Side-chain changes in a minibinder modelled against a TfoX C-terminal domain-containing protein

The target was a bacterial TfoX C-terminal domain-containing protein, with the sequence: MKQNRKLIELRNIGKKIAVRLNEVGIFSENELRVIGPAEAHRMIKKKYANEVLPVCYYLYSFEGALKDKHWNEIDENRKRELRNQIS

The starting design was a 70-residue minibinder: VVDYDEYIEELESGAGLSPSERIKRALRAASDVVYQLQNEDLSPEEERRLQESAVRLENILERAREELAQ

All structures and outcomes described here were predicted by a model, and none was measured in an experiment.

The change p.Glu58Ser, in binder helix 3, was disfavored by the calculation relative to the starting design. Glu58 had rested against target Pro54, Val55 and Cys56 and hydrogen bonded to the backbone of the latter two. With serine, the binder could not be placed reliably, possibly because so short a side chain could not reach that backbone.

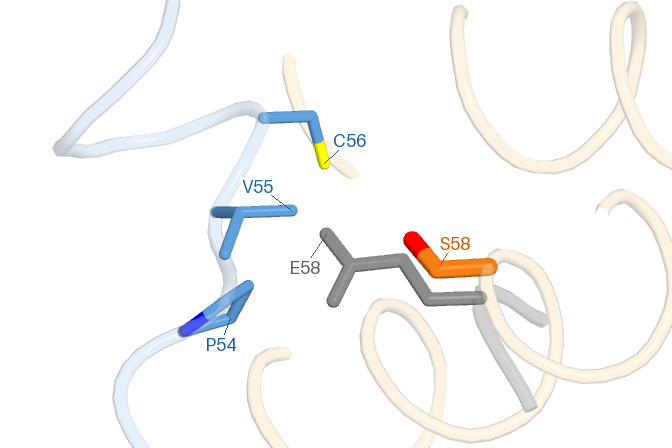
The p.Glu58Ser site with target Pro54, Val55 and Cys56, showing the old side chain in gray, the new one in orange and target residues in blue. Dashes in these pictures mark polar contacts in a single prediction; some don't hold up in repeat predictions, and the text doesn't count them.

The calculation favored p.Ser31Val/p.Gln38Arg, in helix 2, and this variant became the running best. Ser31 had only grazed target Trp71 and Asn72, whereas the more hydrophobic valine packed against both. Gln38 had lain on target Tyr57, while arginine reached target Asn12 and hydrogen bonded to its backbone. A salt bridge from binder Glu47 to target Lys16 was lost. Because the changes came together, neither could be credited alone.

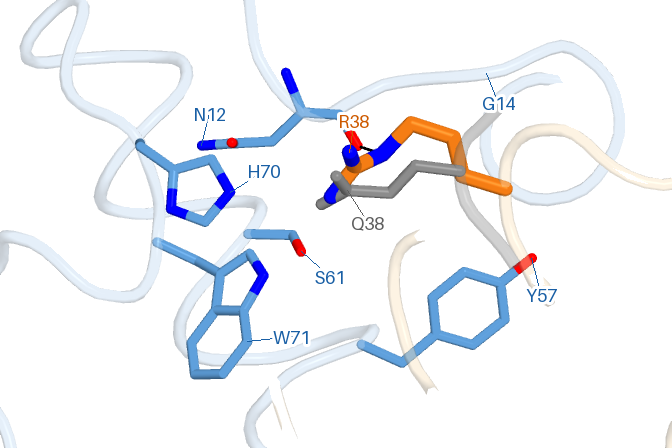
The p.Gln38Arg site, with target residues including Asn12, Tyr57 and Trp71.

Adding p.Leu27Asn in helix 2 was strongly favored, and the change was carried forward. Leucine had made no stable contact with the target, while asparagine brushed target Asn72, and the bridge from binder Glu47 to target Lys16 returned. An amide may have suited this polar neighbor better, although such modest contacts did not fully explain the size of the gain.

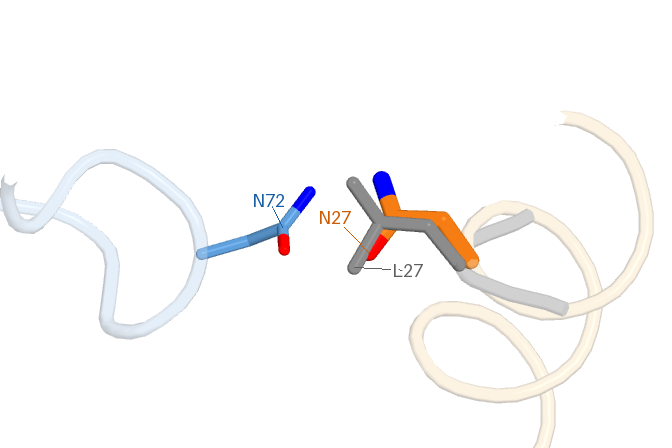
The p.Leu27Asn site beside target Asn72.

The variant p.Arg38Tyr was strongly disfavored against the new running best. Tyrosine kept the hydrogen bond to the backbone of target Asn12 and added packing on target Tyr57, but binder Val34 lost its own contact with Tyr57. The new ring may have competed with existing packing, and it also removed a positive charge.

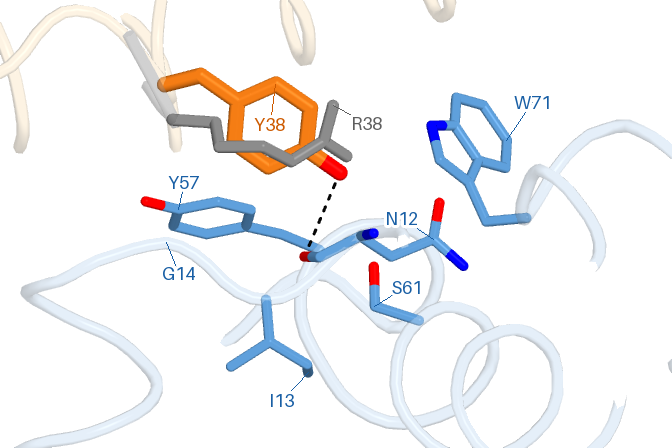
The p.Arg38Tyr site, with target residues including Asn12, Gly14 and Tyr57.

With p.Arg38Phe, the design was again strongly disfavored. Phenylalanine lay against target Asn12 and Tyr57 without arginine's hydrogen bond, and binder Val34 once more parted from Tyr57. Since tyrosine had fared poorly even with that bond, the aromatic ring or the missing charge seemed the likelier cause.

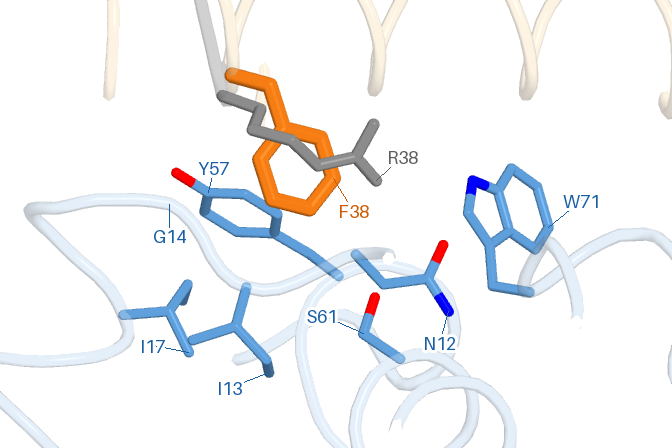
The p.Arg38Phe site, with target residues including Asn12, Ile17 and Tyr57.

The calculation strongly disfavored p.Glu58Leu, and it yielded no dependable arrangement of the complex. Leucine offered roughly the bulk of glutamate, but its side chain could not hydrogen bond to the backbone of target Val55 and Cys56. This suggested that filling the space was not enough at this position.

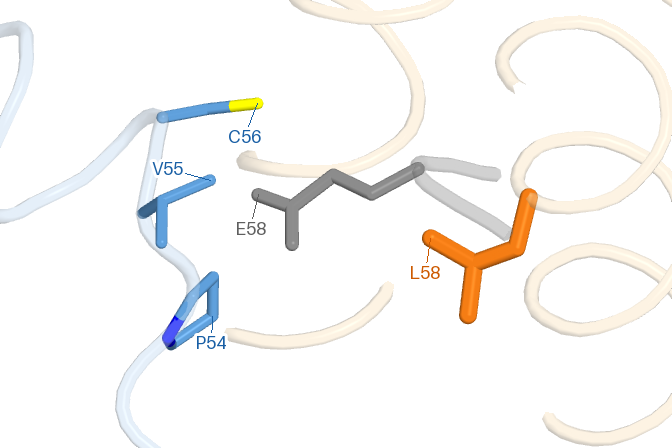
The p.Glu58Leu site with target Pro54, Val55 and Cys56.

In helix 2, p.Leu37Asn was strongly disfavored. Leu37 had packed against target Tyr57 and hydrogen bonded to it through the binder backbone, and asparagine kept only the packing. Binder Ala30 gained contact with target Trp71, as did binder Val33 and Leu50 with Tyr57. However, binder Gln51 lost its hydrogen bond to target Tyr58, and binder Glu58 let go of target Cys56. A polar group here appeared to shift the interface along both helices.

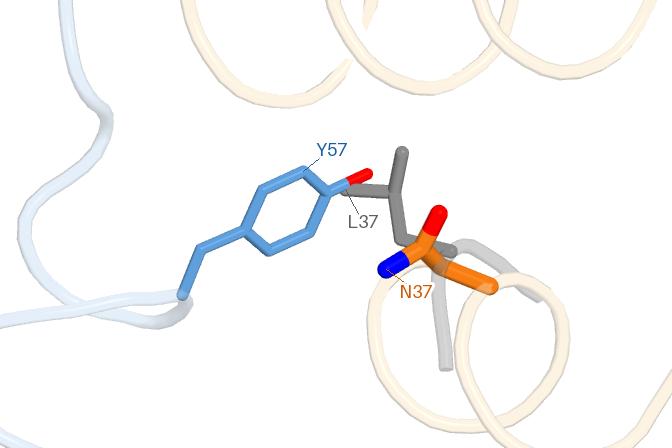
The p.Leu37Asn site beside target Tyr57.

The calculation was indifferent to p.Glu52Asn in helix 3, so the running best kept its glutamate. Both side chains only skimmed target Val52, which suggested that the negative charge at this peripheral position contributed little.

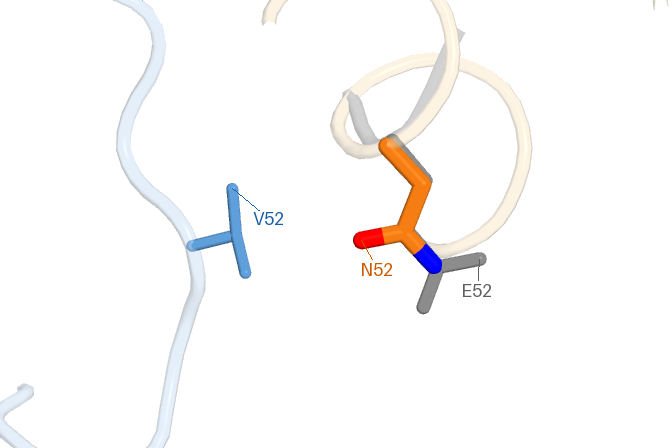
The p.Glu52Asn site beside target Val52.

The change p.Val31Phe was disfavored. Valine had sat against target Trp71 and Asn72, whereas phenylalanine lay on target His70 instead, and binder Val34 lost contact with target Tyr57. The ring was probably too large for the spot that the compact valine had occupied.

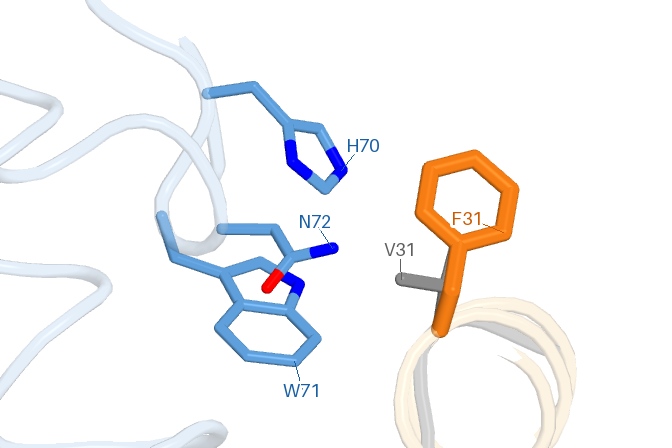
The p.Val31Phe site with target His70, Trp71 and Asn72.

Together, p.Leu37His/p.Glu52Ala were strongly disfavored by the calculation. Histidine touched target Ile17 and Tyr57 but lacked the backbone hydrogen bond that leucine had made to Tyr57, and Ala52 gave up a faint contact with target Val52. Binder Ala54 gained packing on Tyr57, while binder Gln51 lost its bond to target Tyr58 and binder Glu58 separated from target Cys56. These losses echoed p.Leu37Asn and pointed toward position 37, although neither change was tested alone.

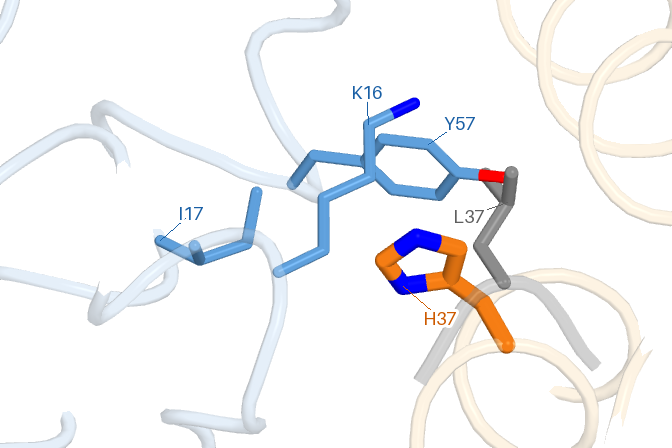
The p.Leu37His site with target Lys16, Ile17 and Tyr57.

The calculation disfavored p.Val55Tyr in binder helix 3. The valine had spanned target Val52 and Pro54, but tyrosine retained only Val52. Binder Gln51 gained packing on target Tyr57 and Tyr58, which apparently did not make up for losing a close nonpolar fit against the proline ring.

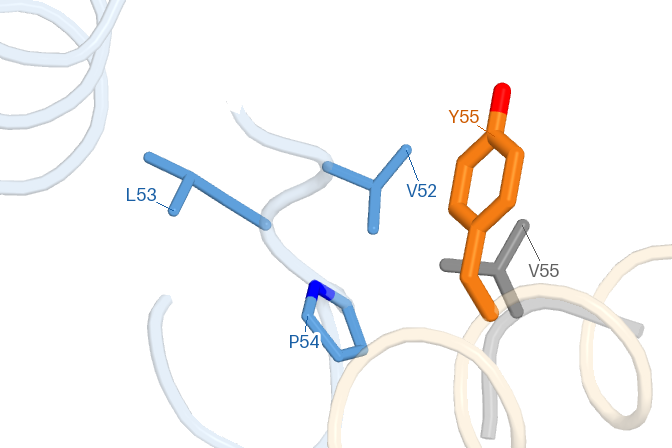
The p.Val55Tyr site with target Val52, Leu53 and Pro54.

The variant p.Arg38Lys was disfavored relative to the running best. Lysine preserved the positive charge and the packing on target Asn12, but made no hydrogen bond to its backbone. Charge alone therefore seemed insufficient, and arginine's longer reach or flat guanidinium group may have mattered.

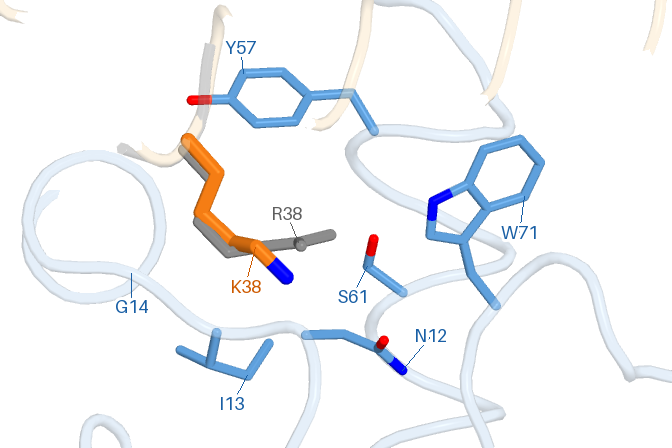
The p.Arg38Lys site, with target residues including Asn12, Gly14 and Tyr57.

Shortening an acidic side chain with p.Glu58Asp was disfavored. Aspartate kept the packing and backbone hydrogen bond at target Val55 but no longer reached target Pro54 or Cys56. Binder Arg65 also came near the like charge of target Lys79. Val55 and Cys56 began a target helix, where exposed backbone NH groups commonly welcome a carboxylate, and glutamate's extra methylene probably let it engage both.

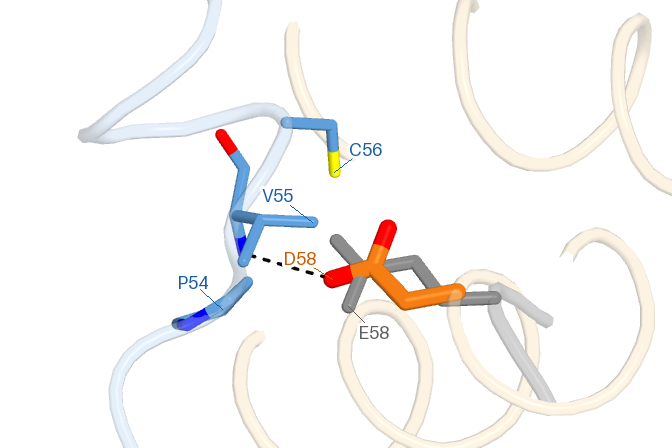
The p.Glu58Asp site with target Pro54, Val55 and Cys56.

In helix 3, p.Ala54Ile was strongly disfavored by the calculation. Alanine had touched target Pro54, and isoleucine extended to target Cys56 as well. Binder Val34 and Glu58 both lost their packing on that cysteine, although binder Arg38 gained a hydrogen bond to target Ser61. The branched side chain seemed to win its new contact by displacing its neighbors.

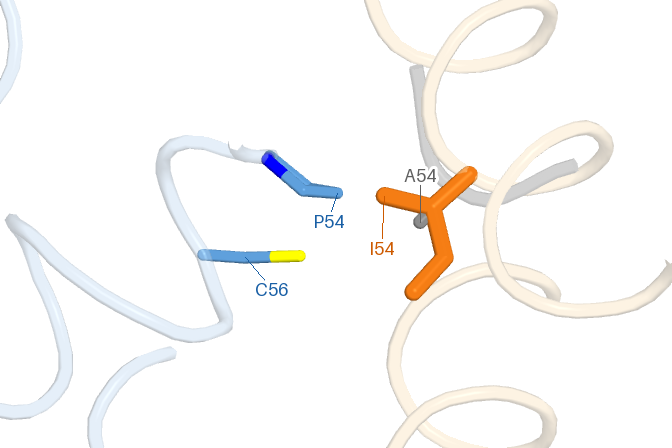
The p.Ala54Ile site with target Pro54 and Cys56.

At the same position, p.Ala54Tyr was also strongly disfavored. The model found no trustworthy placement for this binder, so its contacts could not be assessed. Taken with the isoleucine result, this suggested that the space beside target Pro54 had room for little more than a methyl group.

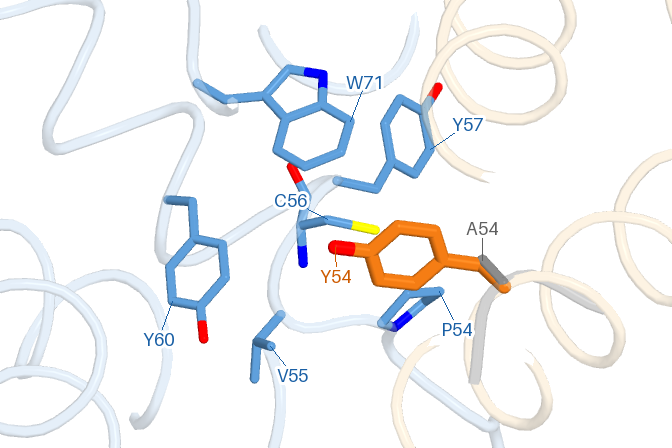
The p.Ala54Tyr variant laid onto the earlier design's pose, with target residues including Pro54, Cys56 and Tyr57.

The calculation strongly disfavored p.Arg38Lys/p.Gln51Arg. Here lysine kept the hydrogen bond to the backbone of target Asn12, bonded to target Ser61 and leaned on target Tyr57. Arg51 stayed against target Pro54 but bonded to the backbone of target Val52 in place of target Tyr58. Binder Val34 lost contact with Tyr57, and the backbone hydrogen bond of binder Leu37 switched from Tyr57 to target Lys16. The penalty exceeded that of p.Arg38Lys alone, implying an added cost from Arg51, at least in this pairing.

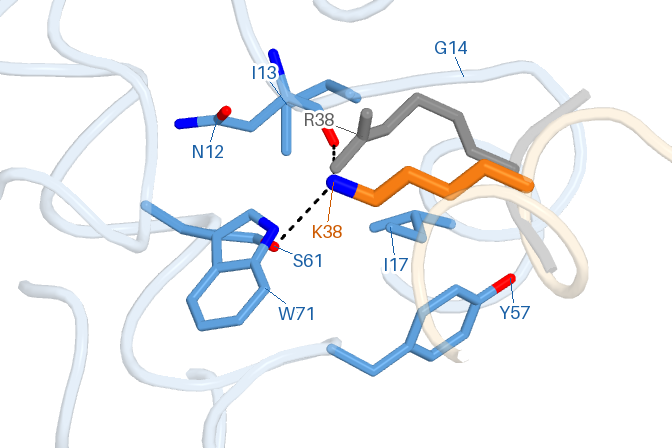
The p.Arg38Lys site in the paired variant, with target residues including Asn12, Tyr57 and Ser61.

The change p.Gln51Asn was favored and joined the running best. Glutamine had packed on target Pro54 and hydrogen bonded to target Tyr58. The shorter asparagine gave up that bond and settled against both Val52 and Pro54 of the target, while binder Arg38 gained contact with target Gly14. A closer fit to these loops may have outweighed the lost bond.

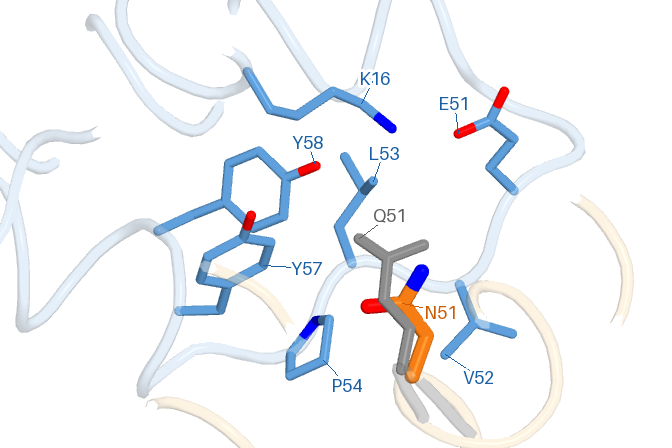
The p.Gln51Asn site, with target residues including Val52, Pro54 and Tyr58.

In helix 2, p.Tyr35Ser was neither favored nor disfavored, and it was not carried forward. Neither side chain held a lasting contact with the target. Binder Arg38 exchanged its packing on target Gly14 for a hydrogen bond to the backbone of target Asn12, with no evident net effect.

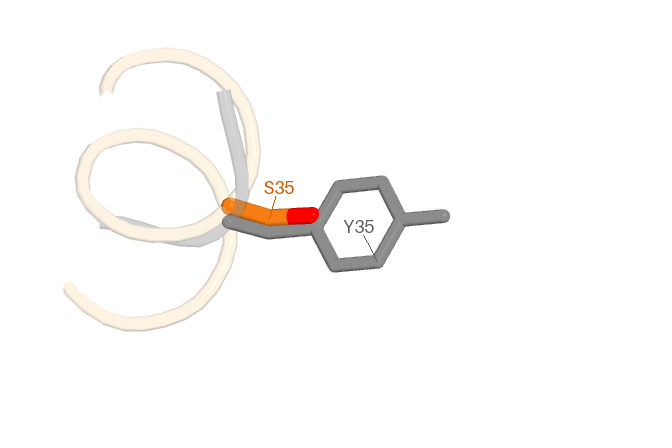
The p.Tyr35Ser site, with no target residue close enough to be drawn.

The variant p.Leu37Thr was strongly disfavored by the calculation. Leucine's packing and backbone hydrogen bond with target Tyr57 gave way to a complex too uncertain to interpret. Threonine, being shorter, polar and less suited to a helix, may have supported that aromatic ring poorly, in line with the other polar replacements here.

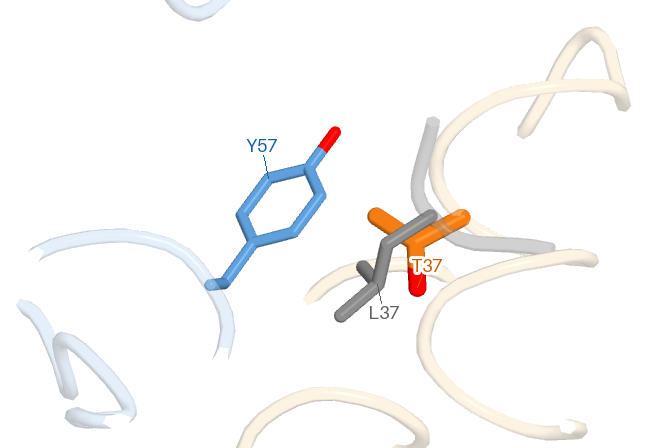
The p.Leu37Thr site beside target Tyr57.

The best design overall carried p.Leu27Asn/p.Ser31Val/p.Gln38Arg/p.Gln51Asn. It was strongly favored over the starting design, and its interface was predicted with confidence.

Its sequence was: VVDYDEYIEELESGAGLSPSERIKRANRAAVDVVYQLRNEDLSPEEERRLNESAVRLENILERAREELAQ

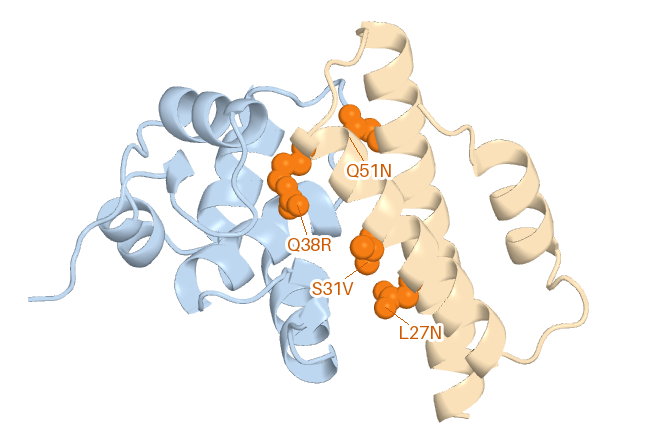
The whole final complex, with the target in pale blue, the binder in pale orange and the side chains that differ from the start as orange spheres.

Overall, the predictions favored a binder that used helices 2 and 3 to cover the target surface around Pro54, Cys56, Tyr57 and Trp71. On helix 3, they preferred Glu58, whose carboxylate reached the backbone of target Val55 and Cys56, and the compact Asn51, Ala54 and Val55 around target Pro54. Salt bridges flanked this patch in the final model, from binder Glu47 to target Lys16 and from binder Arg65 to target Glu76, although neither position was varied. On helix 2, they preferred aliphatic side chains, with Leu37 against target Tyr57 and Val31 against target Trp71, while the unvaried Val34 touched both rings. On either side, binder Asn27 hydrogen bonded to target Asn72, and the long side chain of binder Arg38 lay along target Asn12 and Gly14.

Binder positions 35 and 52 tolerated the single changes tried. The predictions argued against larger side chains at binder positions 31, 54 and 55, polar ones at 37, aromatic rings or lysine at 38, and shorter or nonpolar ones at 58. They also tended to disfavor new contacts that came at the expense of existing ones with target Pro54, Cys56 and Tyr57.